# Substitutions in a minibinder against UPF0125 protein CK424_03755

The target, UPF0125 protein CK424_03755 from Legionellaceae: MQKNTSELFCDLVYVPAGASPLVYSIPWSPQTTVADILNTSKIQQTHPETDTLAVGIFGRCVQRDTPVKPGDRIELYRPLLIDPKEKRRQIAKHK

The starting design, an 84-residue minibinder: SPESEEEYQRRQREFAELTRRLLRVAAEERGEEEADPAVRAKLTVLFNTLVAQGVSPEEAFNILAEALPEILREIDEEAAAAQQ

Backbone model:
């Protein structure tokens, strides 16, 4: 249920293996960090694998103690599980 | 070091454009006008994941475009398994 228009929010997005995306809309307040967003969402209770995942804001990795801005989208990044041939191609191109 | 607001907006526009192109290719692969929601979500997250891992946006597009048939098959297999 949406609050009044004076409230601010951040999004948290995670795509588990083999499942549809999980999207959370979390109220923002001054001094909110990425860790606060993760804790408020309670995603660790349903998806404990997220405890060790890299986290970012729109494609850029950040630390869990990073302050967030209203409207930021926090993303949890699952490692790509592409077959070994695709991983090797990716590594070779990175060189 | 922190990204400026201008750099942040430019990055968002670039990612949106590359993601749109990728979704268009995926829809064409299936003979559809638009990629379905599962394809849209998975490709968007995969693109952002690659970039977060240090792959350039252009390379992330190329990798995903090359792997697209396999990714689409995986989505279909995931849907079939969910019916079991």
């Amino acid at each position: 249920m949406q609050k009044n228009t004076s409230e601010l929010f951040c999004d948290l997005v995670y795509v588990p293996a083999g499942a549809s995306p999980l999207v959370y809309s979390i109220p923002w307040s001054p001094q909110t960090t990425v860790a606060d967003i993760l804790n408020t969402s309670k995603i660790q209770q349903t998806h404990p694998e997220t405890d060790t995942l890299a986290v970012g804001i729109f494609g850029r990795c950040v630390q869990r103690d990073t302050p967030v801005k209203p409207g930021d989208r926090i993303e949890l990044y699952r490692p790509l599980l592409i077959d070994p041939k695709e991983k090797r191609r990716q590594i070779a191109k990175h060189k | 070091s922190p990204e400026s607001e201008e750099e942040y907006q430019r990055r968002q526009r670039e990612f949106a454009e590359l993601t749109r192109r990728l979704l268009r290719v995926a829809a064409e692969e299936r003979g559809e006008e638009e990629a379905d929601p599962a394809v849209r979500a998975k490709l968007t997250v995969l693109f952002n994941t690659l970039v977060a891992q240090g792959v350039s946006p252009e390379e992330a597009f190329n990798i995903l475009a090359e792997a697209l048939p396999e990714i689409l098959r995986e989505i279909d297999e995931e849907a079939a398994a969910a019916q079991q």

The site lies across the target's strands and loops. The binder's N-terminal loop and first helix meet target Phe58, Arg60 and Lys69. Its second helix faces target Val15, Pro21, Gly59, Glu75, Tyr77 and Leu80, and its third reaches target Gly18.

Every structure and every verdict on binding here comes from computation, not measurement. Each substitution is made in the binder and judged against the working design, the best one so far.

## Alanine 52 to glutamate, glutamate 70 to serine

Changing alanine 52 to glutamate and glutamate 70 to serine gives a poorer predicted binder. In the starting design, Ala52 forms a backbone-to-backbone hydrogen bond with target Gly59 and rests against target Tyr77, while binder Glu70 has no regular partner. The variant cannot be placed reliably. A larger, charged residue may fit badly at 52, but neither substitution is isolated.

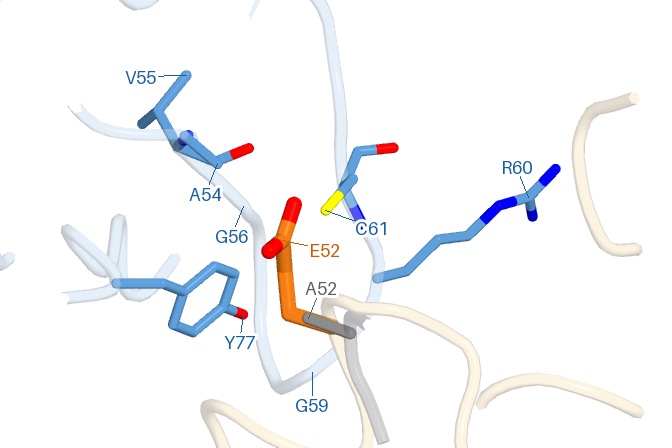
Alanine 52 to glutamate, overlaid on the earlier pose, with the old side chain gray, the new one orange and target residues including Gly59 and Tyr77 blue. The close-ups each come from a single predicted structure, whose polar contacts are dashed; only those that persist from model to model count as bonds in the text.

## Glutamate 66 to asparagine

With glutamate 66 changed to asparagine, the design is a poorer predicted binder. Glu66, in the binder's third helix, has no consistent contact at this stage, and the variant's placement is uncertain, so contacts do not explain the loss.

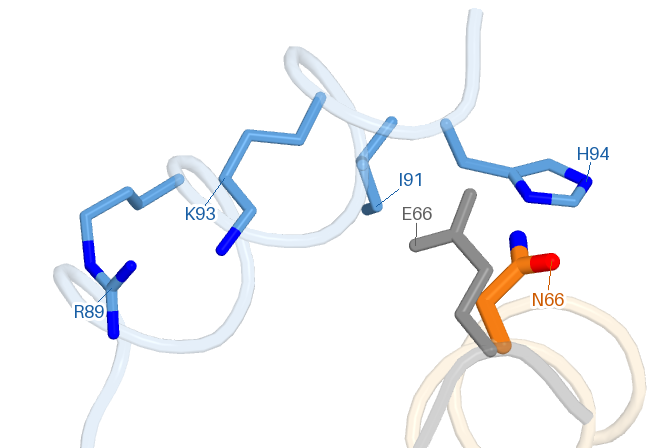
Glutamate 66 to asparagine, with target Arg89, Ile91, Lys93 and His94.

## Leucine 46 to alanine, threonine 49 to aspartate

Leucine 46 to alanine with threonine 49 to aspartate makes a poorer predicted binder, so the starting design stays. On its second helix, Leu46 grazes target Leu80, and Thr49 lies against target Tyr77 and Leu80. The variant has no dependable position on the target. Lost hydrophobic surface or a charge beside these largely nonpolar partners could be responsible.

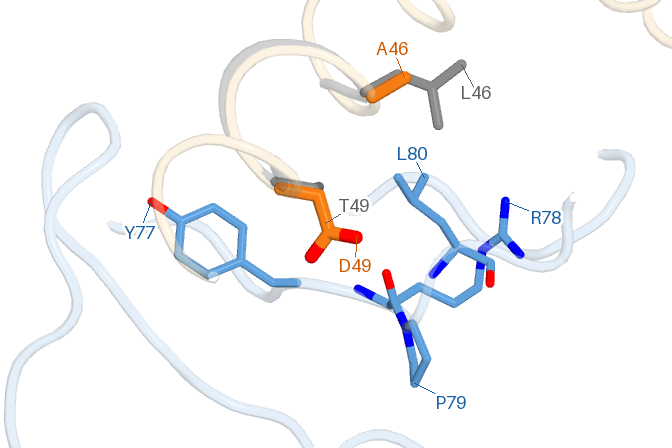
Leucine 46 to alanine and threonine 49 to aspartate, overlaid on the earlier pose beside target Tyr77 through Leu80.

## Asparagine 48 to glycine

Asparagine 48 to glycine yields a far better predicted binder, which becomes the working design. Asn48, in the binder's second helix, touches target Gly59 and hydrogen-bonds to target Glu75. Glycine only brushes those residues and target Tyr77, but binder Val51 now reaches Gly59. Removing the side chain probably lets the helix sit closer, outweighing both the lost hydrogen bond and glycine's usual cost to helix stability.

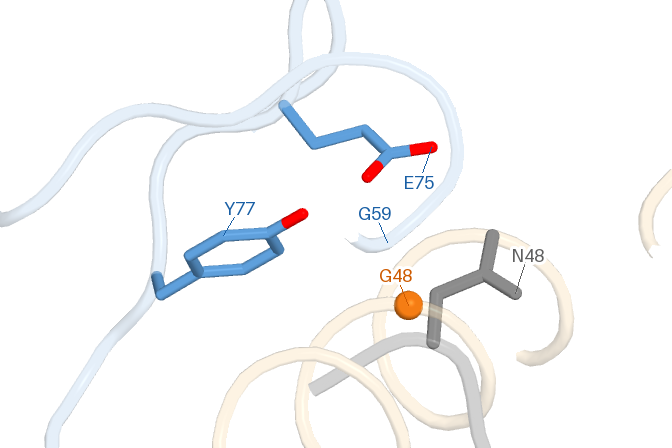
Asparagine 48 to glycine, with target Gly59, Glu75 and Tyr77.

## Lysine 42 to tyrosine, glutamate 74 to histidine

The design combining lysine 42 to tyrosine and glutamate 74 to histidine is a poorer predicted binder. In the second helix, tyrosine keeps lysine's contact with target Val15 and adds target Pro21. In the third, histidine loses glutamate's faint contact with target Ala92 and Lys93. These small differences leave the cause unclear.

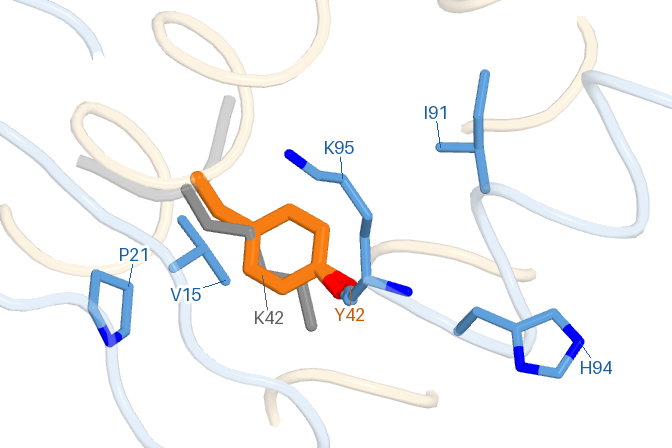
Lysine 42 to tyrosine, with target residues including Val15 and Pro21.

## Alanine 38 to serine, threonine 49 to serine

Together, alanine 38 to serine and threonine 49 to serine give a better predicted binder, and both are carried forward. Binder residue 38 touches target Pro21 either way, while residue 49, further along the second helix, switches from target Leu80 to Tyr77. The smaller side chain at 49 may suit a closely seated helix, though the gain belongs to the pair.

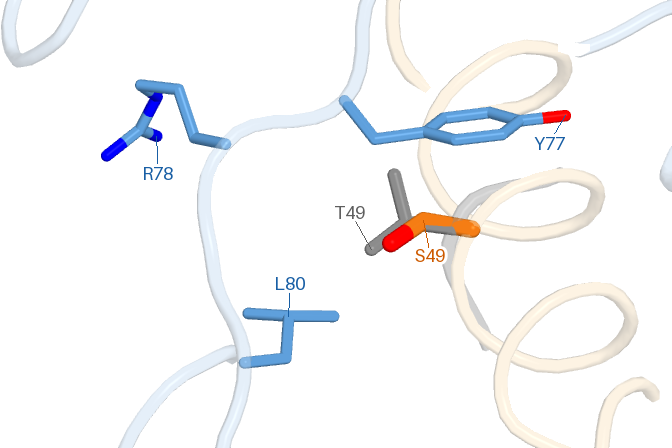
Threonine 49 to serine, with target Tyr77, Arg78 and Leu80.

## Glutamine 12 to lysine

Glutamine 12 to lysine produces a better predicted binder and joins the working design. Both side chains lie against target Phe58 from the first helix, so contacts alone do not account for the gain. Lysine's long aliphatic stem and positive tip may be better company for an aromatic ring.

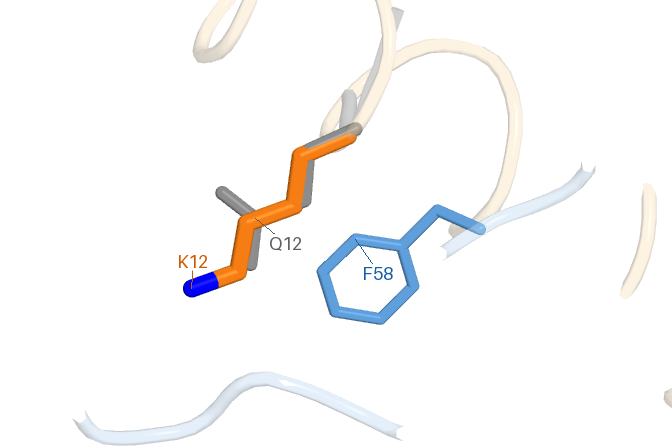
Glutamine 12 to lysine, beside target Phe58.

## Alanine 52 to tyrosine

Changing alanine 52 to tyrosine leaves a far poorer predicted binder. The ring keeps contact with target Tyr77 and adds target Ala54 and Cys61, but the backbone hydrogen bond to target Gly59 disappears. Bulk here probably holds the two backbones apart.

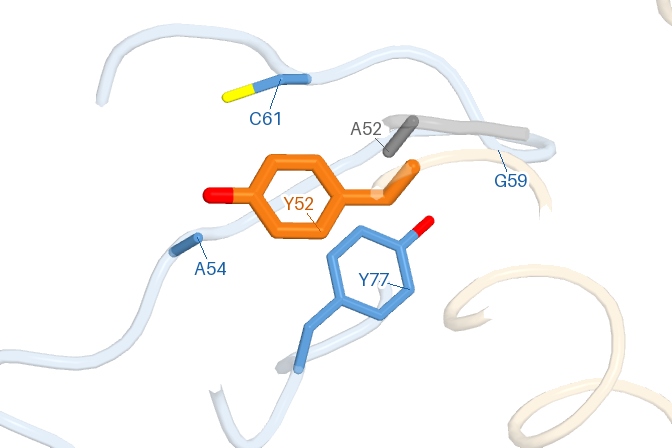
Alanine 52 to tyrosine, with target Ala54, Gly59, Cys61 and Tyr77.

## Glutamate 5 to glutamine, arginine 11 to histidine

With glutamate 5 to glutamine and arginine 11 to histidine, the design is a much poorer predicted binder. In the first helix, the salt bridge from Glu5 to target Lys69 fades to a glancing contact. Binder His11 retains arginine's contact with target Arg60 and its hydrogen bond to the target backbone at Phe58, but not the one at Ile57.

Binder Glu3 also loses its salt bridge to target Arg60, and binder Tyr8 leaves target Phe58. A new bridge from binder Glu7 to Arg60 apparently cannot replace this network.

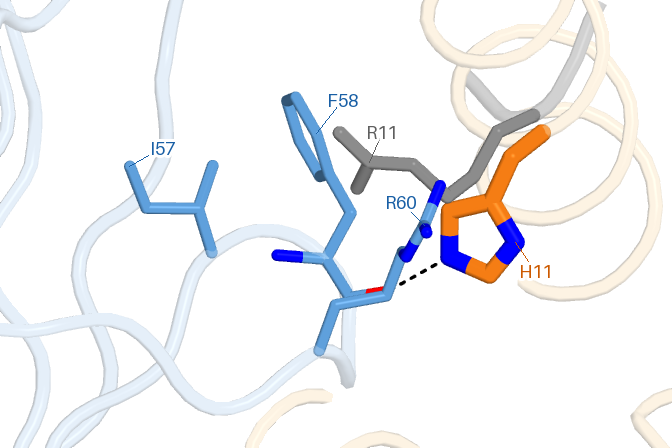
Arginine 11 to histidine, with target Ile57, Phe58 and Arg60.

## Glutamate 5 to histidine, alanine 52 to isoleucine

Glutamate 5 to histidine plus alanine 52 to isoleucine results in a far poorer predicted binder. Histidine gives up the salt bridge to target Lys69. Isoleucine touches target Gly59, Arg60, Cys61 and Tyr77 but lacks alanine's backbone hydrogen bond, and binder Ser49 parts from Tyr77. This fits crowding at 52, although either substitution could contribute.

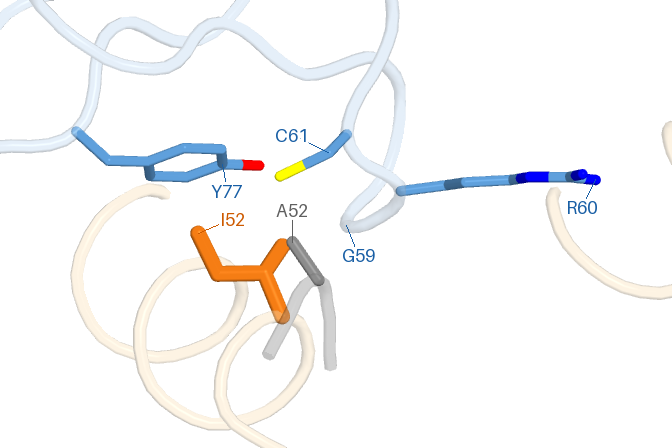
Alanine 52 to isoleucine, with target Gly59, Arg60, Cys61 and Tyr77.

## Alanine 16 to glutamate, threonine 19 to valine

Pairing alanine 16 to glutamate with threonine 19 to valine makes a better predicted binder, and the working design takes both. Unlike alanine, binder Glu16 reaches target Phe58. Binder residue 19 has no lasting target partner in either form. The added reach may help, or valine may steady the first helix, and the two effects cannot be separated.

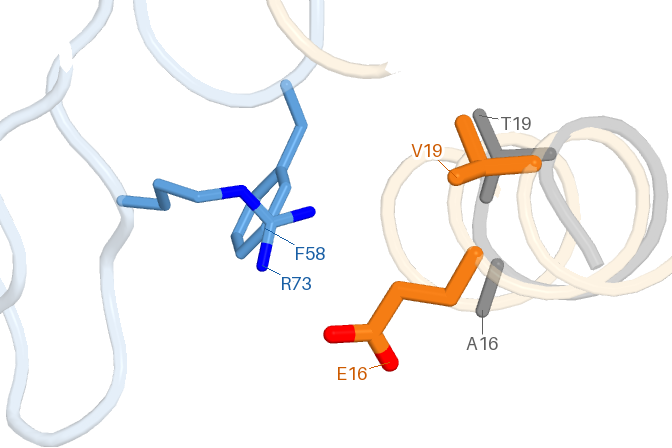
Alanine 16 to glutamate and threonine 19 to valine, with target Phe58 and Arg73.

## Glutamine 83 to asparagine

Glutamine 83 to asparagine gives a comparable predicted binder and is not kept. Neither residue, near the binder's C-terminus, engages the target. Binder Glu16 loses target Phe58 in this model, which suggests that this contact is dispensable.

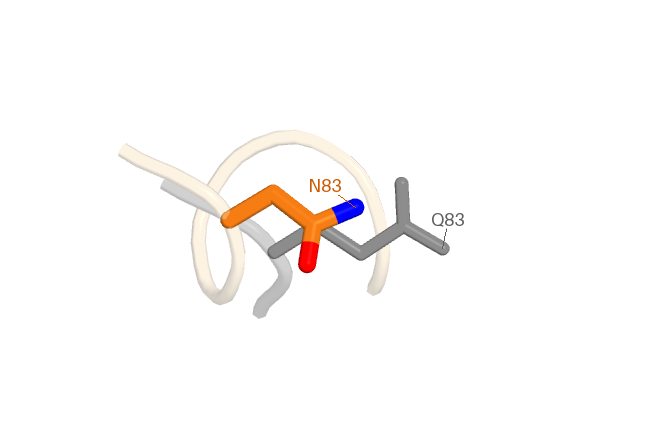
Glutamine 83 to asparagine, with no target residue near enough to draw.

## Glutamate 3 to serine

The design with glutamate 3 changed to serine is a far poorer predicted binder. From the binder's N-terminal loop, Glu3 lies along target Arg60 and forms a salt bridge with it, whereas serine does neither. Binder Arg11 also loses its hydrogen bonds to the target backbone, and binder Val55 leaves target Pro84, though binder Tyr8 gains packing against target Asp72. The acid may offset Arg60's charge so that Arg11 can settle nearby.

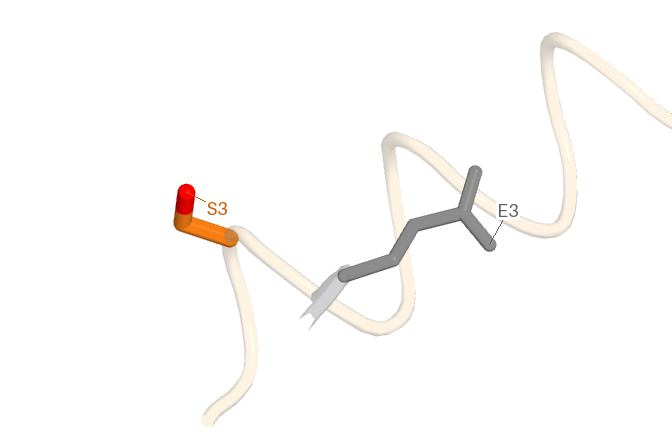
Glutamate 3 to serine, with the old binder overlaid on the new pose and no target residue near enough to draw.

## Arginine 11 to proline

Arginine 11 to proline makes a much poorer predicted binder. Proline loses the hydrogen bonds to the backbone of target Ile57 and Phe58 and the contact with target Arg60, and it may distort the first helix. Binder Glu3 lets go of Arg60 too. A new salt bridge between binder Glu66 and target Arg88 does not make up the difference.

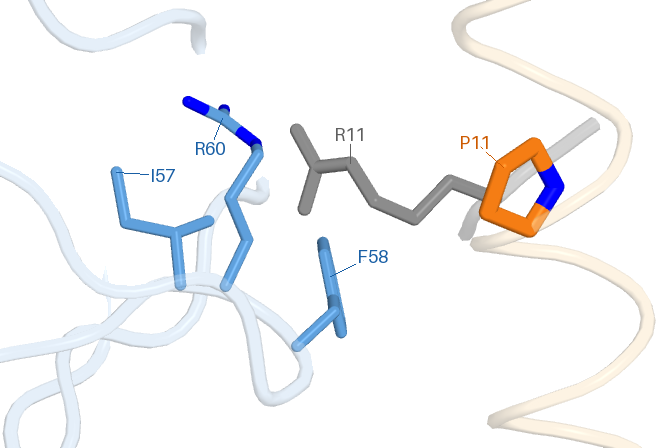
Arginine 11 to proline, with target Ile57, Phe58 and Arg60.

## Leucine 50 to methionine

With leucine 50 changed to methionine, the design is about as good a predicted binder as before, and leucine stays. Both side chains nestle against target Ile82 and Pro84 from the second helix, suggesting that either hydrophobic shape serves.

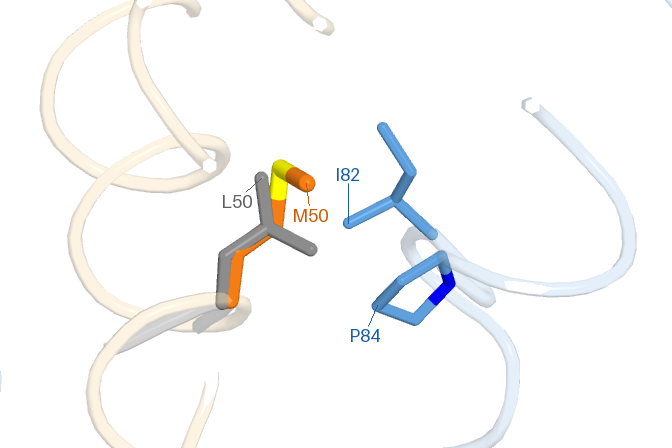
Leucine 50 to methionine, with target Ile82 and Pro84.

## Tyrosine 8 to histidine, arginine 11 to glutamate

Tyrosine 8 to histidine alongside arginine 11 to glutamate gives a far poorer predicted binder. Histidine keeps the contact with target Phe58 and the hydrogen bond to target Asp72, but loses target Lys69. Binder Glu11 replaces a like-charge pairing with a salt bridge to target Arg60, and binder Glu16 gains one to target Arg73.

However, glutamate cannot donate arginine's hydrogen bonds to the target backbone, and binder Glu3 loses Arg60. Those interactions seem to matter more than simple charge matching.

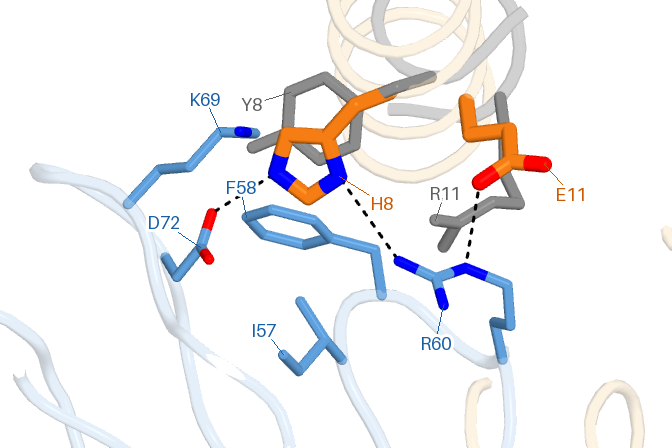
Tyrosine 8 to histidine and arginine 11 to glutamate, with target Ile57, Phe58, Arg60, Lys69 and Asp72.

## The resulting design

The best design overall is a far better predicted binder than the start, with a confidently modelled interface. It carries glutamine 12 to lysine, alanine 16 to glutamate, threonine 19 to valine, alanine 38 to serine, asparagine 48 to glycine and threonine 49 to serine.

Its sequence: SPESEEEYQRRKREFEELVRRLLRVAAEERGEEEADPSVRAKLTVLFGSLVAQGVSPEEAFNILAEALPEILREIDEEAAAAQQ

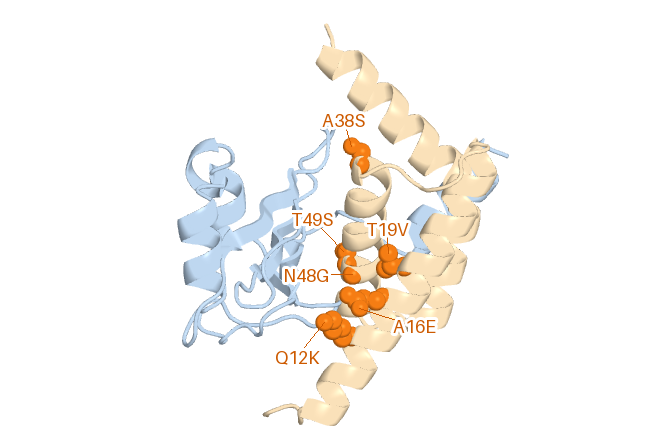
The whole final complex, with the target pale blue, the binder pale orange and side chains that differ from the start as orange spheres.

## What this target wants from a binder

The predictions favor a binder that holds target Ile57 through Arg60 with two helices. Around the first, they favor an acid at binder position 3 to pair with target Arg60 and an arginine at 11 to hydrogen-bond to the target backbone. These appear interdependent, since every design that replaces one loses contacts made by the other. Lysine is preferred to glutamine at 12, joining binder Tyr8 and Phe15 around target Phe58. Binder Glu5, Tyr8, Glu16 and Val19 are worth retaining, though none is tested alone.

On the second helix, the predictions favor small residues facing target Gly59 and Tyr77: glycine at 48, alanine at 52 and, less certainly, serine at 49 together with serine at 38. Position 50 accepts leucine or methionine against target Ile82 and Pro84.

The models argue against bulk at binder position 52 and against disturbing Glu3 or Arg11, even when a substitution brings new packing or a new salt bridge.